Engineer: The target is a YCII-related domain-containing protein from an uncultured Thermomicrobiales bacterium, possibly just one domain of it. The binder is a nanobody, numbered sequentially along its chain rather than by an antibody scheme.

Target: MVLLMEARPSSRIGQDKEGVIGMALFAVVLEFSNDTERRGEVRPAHRQYLATLLEEGKLQQSGPFTDDTGALLIYDAADIAEVQEILSNDPYTPAGIIVGATIKEWNVVISRLEDKDKRP

Starting design: EVQLVESGGGLVQPGGSLRLSCTASGMFSDIKGLGWYRQAPGNQRELAATILSTGLPIYADSVKGRFTISRDKNTVYLQMNSLKPEDTAVYYCHLLDGRGPGYSEQYWGQGTQVTVSS

The two are predicted to dock like this:
């Protein structure tokens, strides 16, 4: 079988067998609709999508705000156009759950966020 | 080939309004996003507002609440209200065209000048 699968360019730092290309981090603030019942129905698909992004190195962290009005996501992407594509493919988007998004590229200067993979 | 035809720029006083429009035509497959980036003198081009294929609007924080983006098929409109001098820039129509799974191309208009000055 001829392997036709080209590795897509990656913005991951510290990976691995493929060449490392530059990384850009994007902070995305999502606004949710008030239809919490609909959001709950779509949430499993949304979380599976996010799990796929996390595995691919395209998502660094994600979580809803404590007031339940939206979420913060940190994407690792080549540019803002890739973030737009990532958002367009999120199950919450066609379901009408996301009603707004603000995207900011950011430069991490000071950090204390630890690897959540701290297991005994 | 893809063409982006822009209109609606101009000179306006602070607090004024302008409405930009952009029509996409030509050989494109799947509009993933259609909107505007802007570039002020001496700065990098930055997103102002765009609408994704599903109708989700995305705004730069600096324009949220003042700008409203809307789309009718291949035409996108940017209603710019409460304009400030810092909104002065060339506004470029931007199309993100999906060409296949995980494969997109970007297209840019010629730009239209927006100047906010008293």
């Amino acid at each position: 079988m001829v392997l036709l699968m080209e590795a897509r360019p990656s913005s991951r730092i510290g990976q691995d067998k493929e060449g490392v290309i530059g990384m850009a981090l994007f902070a995305v603030v999502l606004e949710f609709s008030n239809d919490t019942e609909r959001r709950g129905e779509v949430r499993p698909a949304h979380r599976q999508y996010l799990a796929t992004l996390l595995e691919e190195g395209k998502l660094q962290q994600s979580g809803p705000f404590t007031d339940d009005t939206g979420a913060l996501l940190i994407y690792d992407a080549a540019d803002i156009a890739e973030v737009q594509e990532i958002l367009s493919n999120d199950p919450y988007t066609p379901a009408g759950i996301i009603v707004g998004a603000t995207i900011k590229e950011w430069n991490v200067v000071i950090s204390r966020l630890e690897d959540k993979d701290k297991r005994p | 080939e893809v063409q982006l035809v822009e209109s609606g720029g101009g000179l306006v006083q602070p607090g004024g309004s302008l409405r930009l429009s952009c029509t996409a035509s030509g050989m494109f497959s799947d509009i993933k996003g259609l909107g505007w980036y802007r570039q002020a003198p001496g700065n990098q081009r930055e997103l102002a507002a765009t609408i994704l294929s599903t109708g989700l609007p995305i705004y730069a924080d600096s324009v949220k609440g003042r700008f409203t983006i809307s789309r009718d098929k291949n035409t996108v409109y940017l209603q710019m209200n409460s304009l400030k001098p810092e909104d002065t820039a060339v506004y470029y129509c931007h199309l993100l065209d999906g060409r296949g799974p995980g494969y997109s191309e970007q297209y840019w208009g010629q730009g239209t000048q927006v100047t906010v000055s008293s």

How does it sit?

Analyst: Every structure and binding verdict here is computed, not measured. Along a target helix, binder Tyr37, Thr50 and Leu52 meet the stretch from Ile80 to Ser88. CDR3 adds Leu96 and Gln106 against target Ala81, and a hydrogen bond from Ser104 to target Glu85. In CDR2, Thr54, Leu56 and Ile58 cover target Thr93, Pro94 and the run from Ile98 into a strand. Framework Lys64 forms a salt bridge with target Glu31. This design is our initial reference.

Engineer: What does Thr50Asn do?

Analyst: Computed binding goes down. This CDR2 threonine rests against target Gln84, and with asparagine the model finds no reliable pose. Threonine's compact, branched shape may fit there better than a more polar amide.

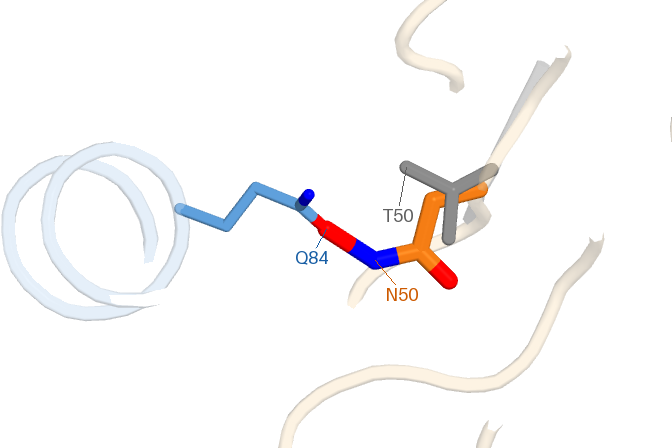
Thr50Asn beside target Gln84, with the old side chain gray, the new one orange and target residues blue. Only one of the repeated predictions is pictured each time, with dashes for its possible hydrogen bonds; the discussion ignores those that don't recur across predictions.

Engineer: And Ser104Thr, in CDR3?

Analyst: It is predicted to be harmless, with no real gain. Threonine keeps the hydroxyl and the hydrogen bond to target Glu85, and also packs against that residue. The pose shifts, with binder Leu96 reaching target Gln84 while Leu52 leaves target Ser88. We keep serine.

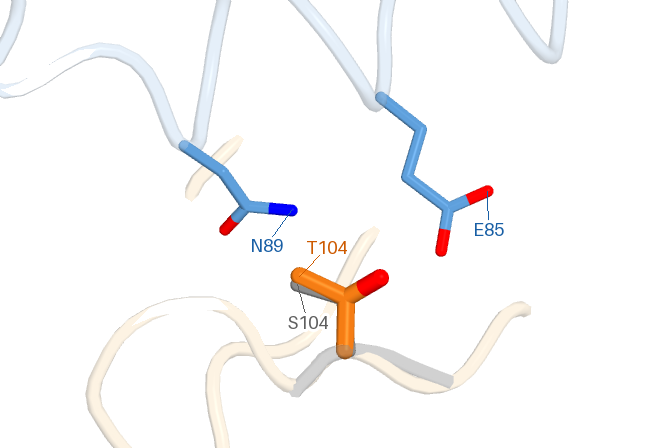
Ser104Thr near target Glu85 and Asn89, with the old binder overlaid on the new pose.

Engineer: How does Ile58Thr fare?

Analyst: That design is less likely to bind, by the model. In CDR2, isoleucine lies on Ala101 and Ile103 of the target strand, and the threonine variant cannot be placed confidently. A smaller, more polar side chain probably covers this hydrophobic patch poorly.

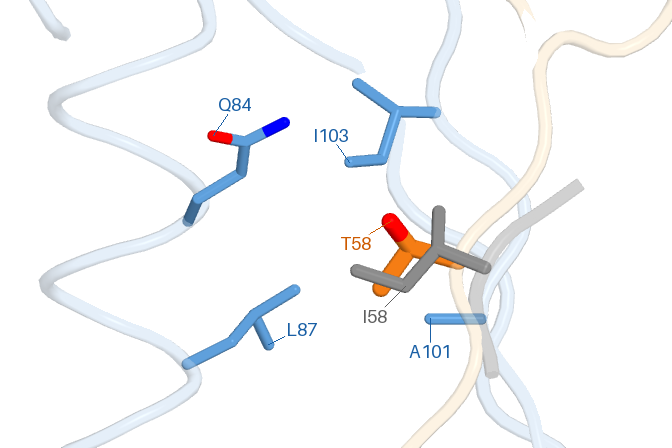
Ile58Thr with target Gln84, Leu87, Ala101 and Ile103.

Engineer: Take Leu52Trp/Ile58Gln/Tyr103Lys together.

Analyst: The combination is inferior by the score, with no dependable pose. Binder Leu52 sits against target Gln84, Leu87 and Ser88, where tryptophan may be too bulky. Glutamine puts an amide on the hydrophobic strand patch, while binder Tyr103 only grazes target Glu85. The three effects cannot be separated.

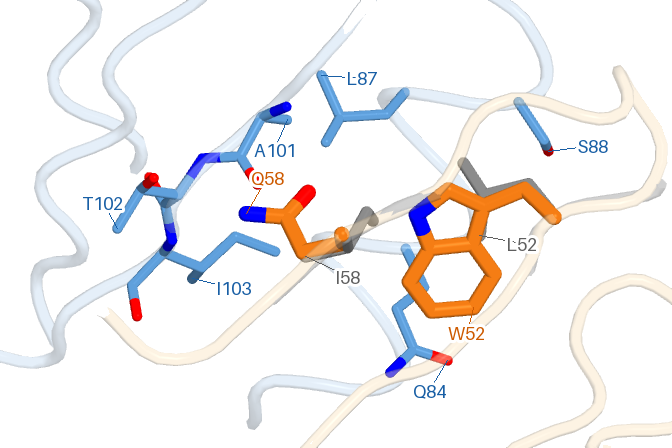
Leu52Trp and Ile58Gln overlaid on the earlier pose, near target Gln84, Leu87, Ser88 and Ile103.

Engineer: What about Thr50Asn/Leu52Ile/Ser104Thr?

Analyst: This set is predicted to be harmful, and its placement is uncertain. Alone, Ser104Thr is neutral and Thr50Asn is unfavorable, so disturbing the contact with target Gln84 could be enough. Isoleucine branches closer to the backbone than leucine, but its own effect against the helix is unknown.

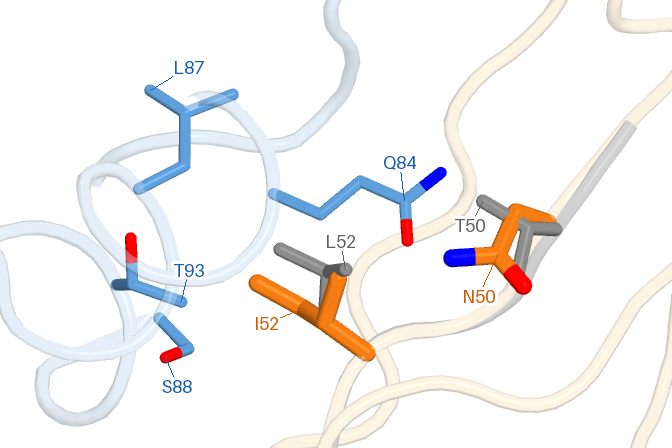
Thr50Asn and Leu52Ile overlaid on the earlier pose, near target Gln84, Leu87 and Ser88.

Engineer: Does Pro101Glu change anything?

Analyst: Computed binding stays about level. Neither residue holds a lasting target contact from this CDR3 position, which may be why the added charge is tolerated. Binder Tyr103 picks up target Arg12, but the reference stays as it is.

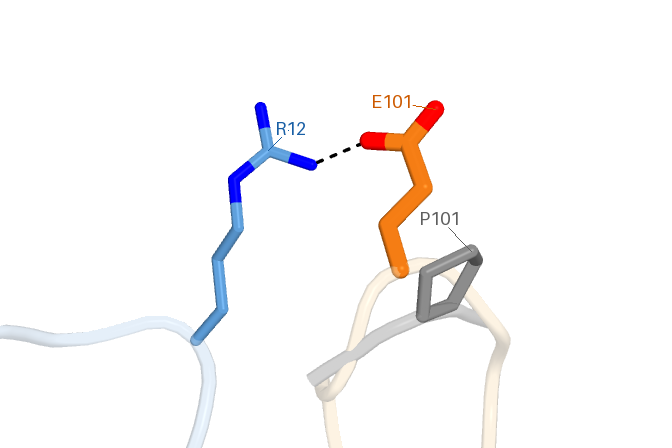
Pro101Glu and target Arg12, with the old binder overlaid on the new pose.

Engineer: And Thr54Ile, in CDR2?

Analyst: By the model, it is less likely to bind. Threonine nestles against target Thr93 and Pro94, whereas isoleucine yields no settled pose. The extra bulk or the missing hydroxyl could be responsible, so added hydrophobicity is no automatic gain.

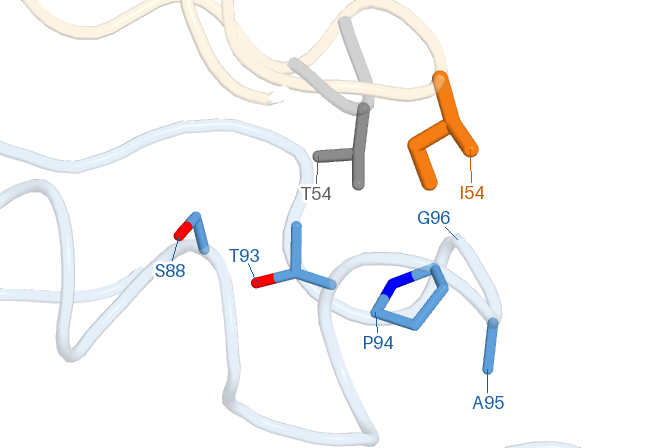
Thr54Ile near target Ser88, Thr93 and Pro94.

Engineer: What comes of Thr50Asp/Leu56Asn/Leu96Pro?

Analyst: Computed binding falls sharply, and no convincing pose emerges. Aspartate brings charge to the contact with target Gln84. Asparagine replaces a leucine spanning target Thr93, Ile98, Val99 and Gly100. Proline constrains the CDR3 backbone where leucine meets target Ala81. Any of these could contribute.

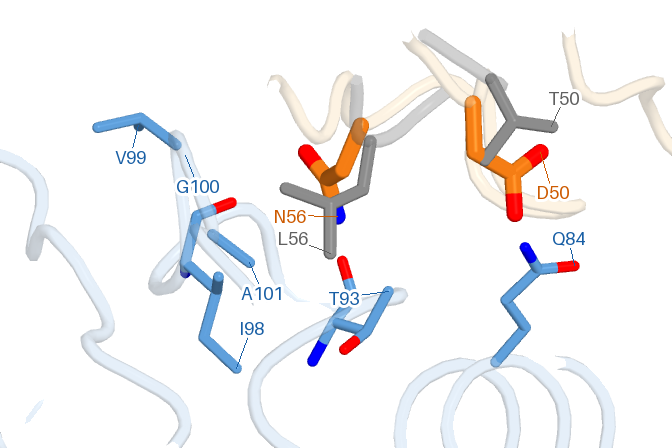
Thr50Asp and Leu56Asn overlaid on the earlier pose, near target Gln84, Thr93, Ile98 and Val99.

Engineer: How about Ile31Lys, in CDR1?

Analyst: It is predicted to be very helpful, and becomes the reference. Neither side chain touches the target consistently, so direct contact does not explain it. Elsewhere, binder Pro57 and Tyr59 gain backbone hydrogen bonds to target Ala101 and Ile103 respectively, and binder Asp61 meets target Lys104. CDR2 now pairs with the target strand, apparently through an indirect effect.

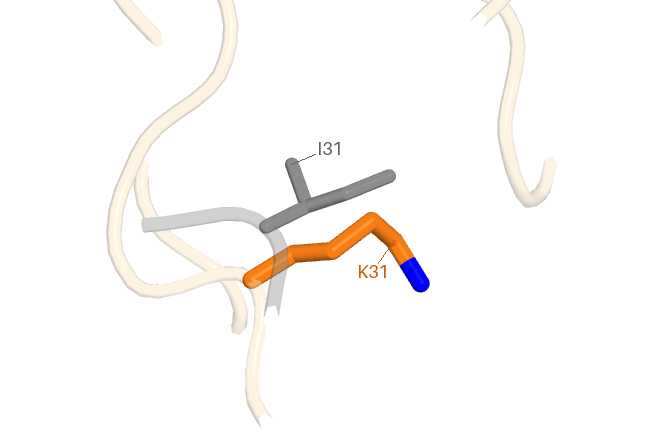
Ile31Lys, with no target residue close enough to be drawn.

Engineer: With Lys31 in place, what does Gly98Leu do?

Analyst: The design is far superior by the score and takes over as the reference. Glycine has no stable contact, while leucine gives CDR3 a side chain that packs against target Glu85, plausibly along its nonpolar stem.

The pose also moves. Binder Lys31 now lies against target Ser88 and hydrogen-bonds to Asn89, and the backbone of binder Gly102 bonds to target Glu85. These gains seem to outweigh losing Ser104's hydrogen bond and Gln106's packing on target Ala81.

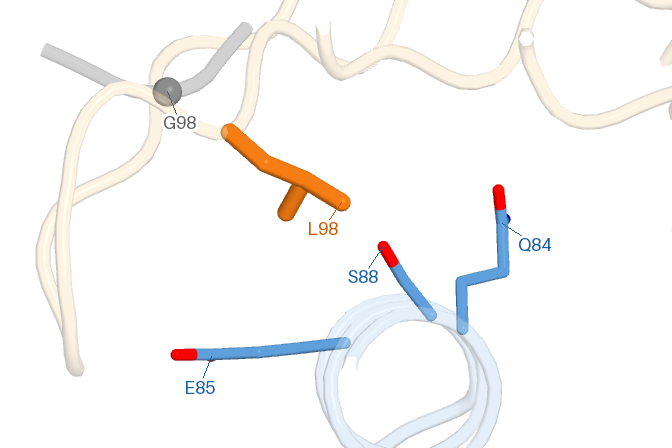
Gly98Leu beside target Gln84, Glu85 and Ser88.

Engineer: What follows from Pro57Thr/Leu98Arg/Gly102Arg?

Analyst: The model rates it much less likely to bind and cannot place it reliably. Binder Pro57 lies on target Val99 and Gly100 and bonds to the Ala101 backbone, and its ring may brace that pairing. Binder Leu98 and Gly102 both engage target Glu85. Arginines might seem suited to a glutamate, but they do not rescue this combination.

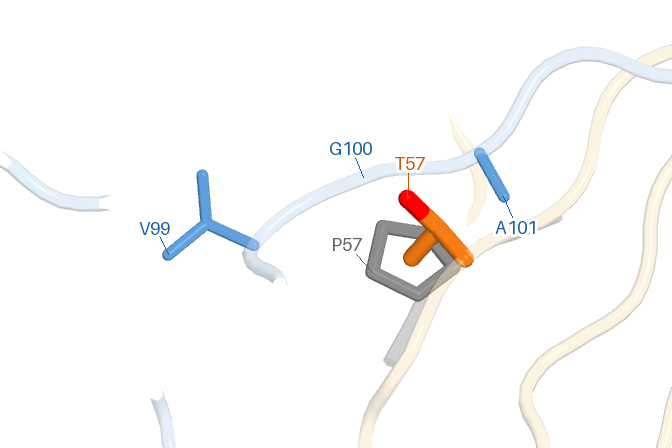
Pro57Thr overlaid on the earlier pose, beside target Val99, Gly100 and Ala101.

Engineer: And Ile58Glu alone?

Analyst: It is predicted to be very harmful, leaving no trustworthy pose. In the reference, isoleucine touches target Leu87 as well as Ala101 and Ile103. Burying a charge among them would be costly, and together with the threonine result this suggests a need for a hydrophobic side chain.

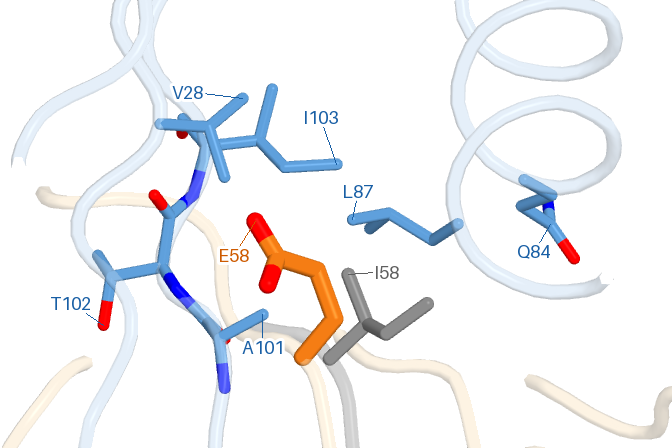
Ile58Glu overlaid on the earlier pose, among target Leu87, Ala101 and Ile103.

Engineer: Where does Gly33Ser/Asp97Asn/Gln106Glu land?

Analyst: Far below the reference in computed binding. In CDR1, Ser33 hydrogen-bonds to target Gln84, which glycine only brushes. Binder position 97 stays without a regular contact, and 106 trades a faint touch on target Ala81 for faint ones on Glu6, Ala7 and Arg8. The pose shifts, and binder Lys31 no longer packs on target Ser88. A new hydrogen bond evidently guarantees nothing, though no single culprit is clear.

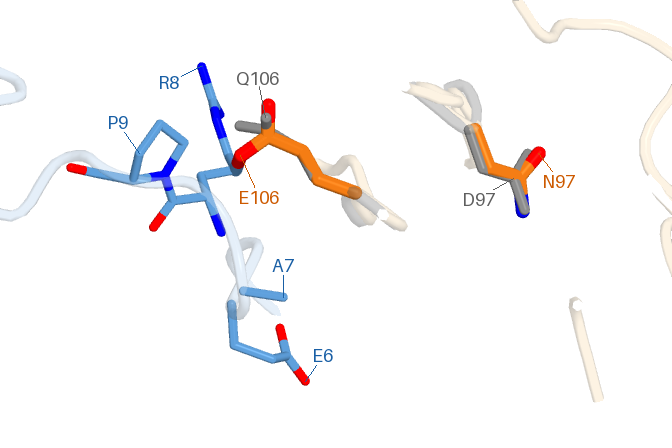
Asp97Asn and Gln106Glu with target Glu6 through Pro9, the old binder overlaid on the new pose.

Engineer: What does Leu56Asn do by itself?

Analyst: Computed binding drops steeply, and the pose becomes uncertain. Leucine covers target Thr93, Ile98, Val99 and Gly100, a largely nonpolar surface leading into the strand. An amide is probably a poor substitute there.

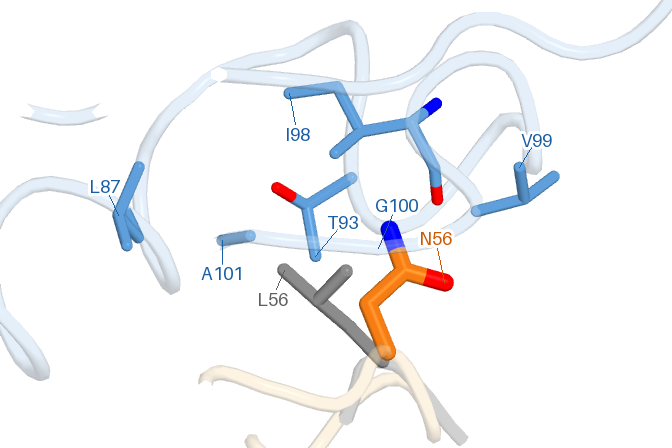
Leu56Asn overlaid on the earlier pose, near target Thr93, Ile98, Val99 and Gly100.

Engineer: How does Lys32Tyr/Pro101Arg/Gln106Glu compare?

Analyst: It is superior by the score, and all three replacements enter the reference. Binder Glu106 forms a backbone-to-backbone hydrogen bond with Ser10 in a target loop, although binder Gly102 loses its bond to target Glu85. Neither Tyr32 in CDR1 nor Arg101 in CDR3 holds a persistent contact. The new bond does not use the glutamate side chain, and Gln106Glu also appears in an unfavorable design, so the credit belongs to the set.

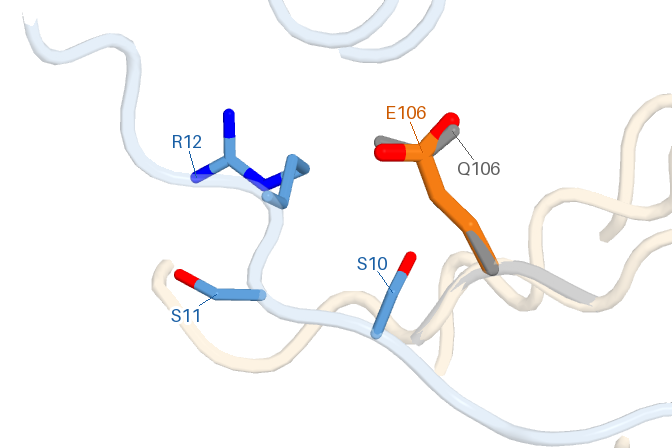
Gln106Glu near target Ser10, Ser11 and Arg12, with the old binder overlaid on the new pose.

Engineer: And Leu56Gln on that background?

Analyst: It is much less likely to bind, by the model, with no firm placement. Glutamine is longer than asparagine but still polar, which strengthens the inference that the surface around target Ile98 and Val99 wants hydrophobic cover.

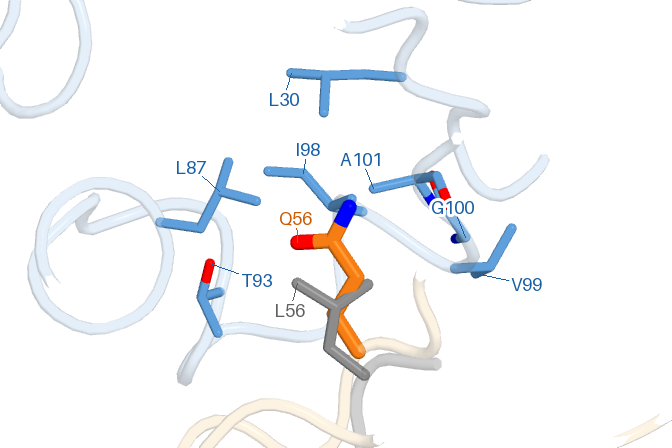
Leu56Gln overlaid on the earlier pose, near target Thr93, Ile98, Val99 and Gly100.

Engineer: What happens with Lys31Asn?

Analyst: The replacement is predicted to be harmless, but is not carried forward. Asparagine only skims target Ser88 and lacks lysine's hydrogen bond to target Asn89, so those contacts look dispensable. The earlier gain may owe more to replacing isoleucine with something polar than to positive charge.

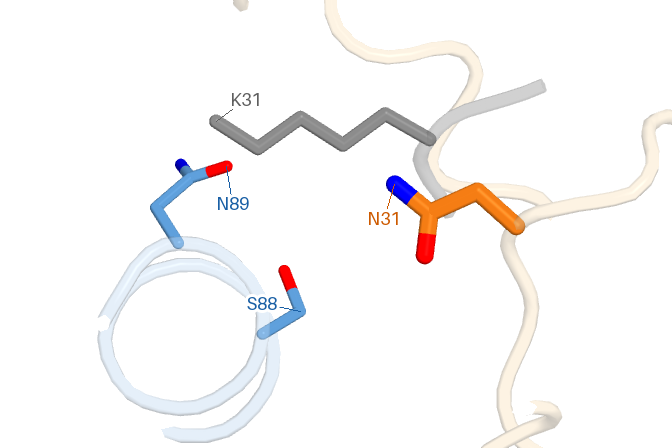
Lys31Asn beside target Ser88 and Asn89.

Engineer: And Leu52His?

Analyst: It is markedly inferior by the score. Leucine rests on target Ser88, while histidine packs against and hydrogen-bonds to target Gln84. Meanwhile binder Thr50 loses target Gln84, Leu56 loses target Val99, and Ile58 loses target Leu87. The ring seems to gain its polar contact at the expense of its neighbors' packing.

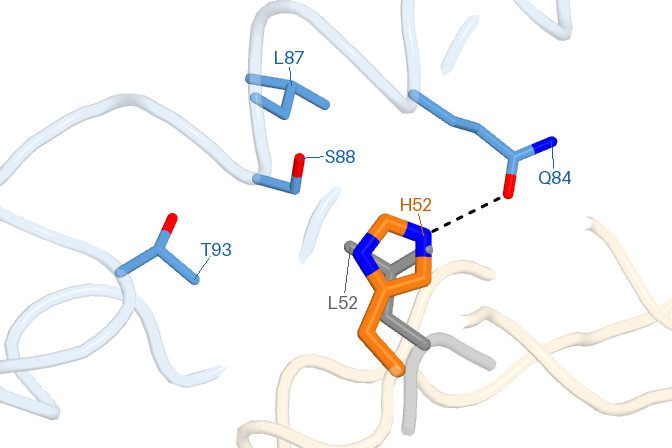
Leu52His among target Gln84, Leu87, Ser88 and Thr93.

Engineer: What about Thr50Lys/Pro57Gly/Tyr59Leu?

Analyst: Computed binding goes down a long way, with no credible pose. Lysine puts a long, charged side chain where threonine meets target Gln84. Binder Pro57 and Tyr59 make backbone bonds to target Ala101 and Ile103. Such bonds can survive a replacement, but flexible glycine and the loss of the aromatic ring may unsettle the pairing. Their separate effects are unknown.

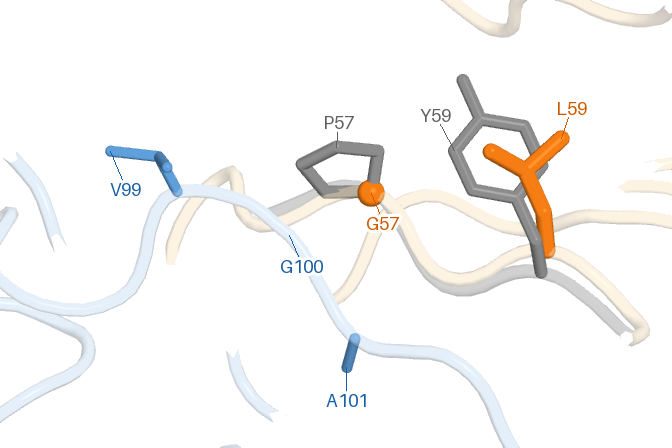
Pro57Gly and Tyr59Leu overlaid on the earlier pose, near target Val99, Gly100 and Ala101.

Engineer: Which design is best overall?

Analyst: The one carrying Ile31Lys/Lys32Tyr/Gly98Leu/Pro101Arg/Gln106Glu. It is far more likely to bind than the starting design, by the model, and its predicted interface is confident.

Final design: EVQLVESGGGLVQPGGSLRLSCTASGMFSDKYGLGWYRQAPGNQRELAATILSTGLPIYADSVKGRFTISRDKNTVYLQMNSLKPEDTAVYYCHLLDLRGRGYSEEYWGQGTQVTVSS

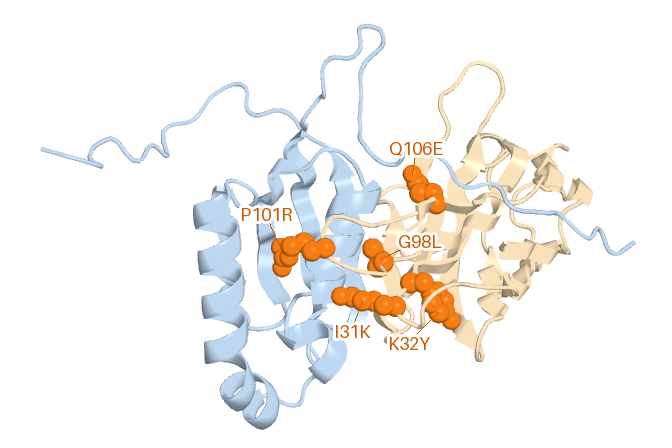
The whole final complex, with the target pale blue, the binder pale orange and side chains changed from the start as orange spheres.

Engineer: So what does this target want from a binder?

Analyst: The predictions favor hydrophobic Leu56 and Ile58 over target Leu87, Ile98, Val99, Ala101 and Ile103, with binder Pro57 and Tyr59 pairing along the strand's backbone. Binder Asp61 and Lys64 add salt bridges to target Lys104 and Glu31. On the helical surface, the favored side chains are compact threonines at binder 50 and 54 and leucines at 52, 96 and 98, the last against target Glu85. Binder 31 does well as a polar residue, either lysine or asparagine. Binder Val2, Leu4, Glu106, Tyr107 and Gln110 also meet the target loop from Met5 to Ser10, though their individual importance is untested.

The predictions argue against polar or charged residues at binder 56 and 58, asparagine at 50, isoleucine at 54, histidine at 52, and trading established packing for a lone hydrogen bond.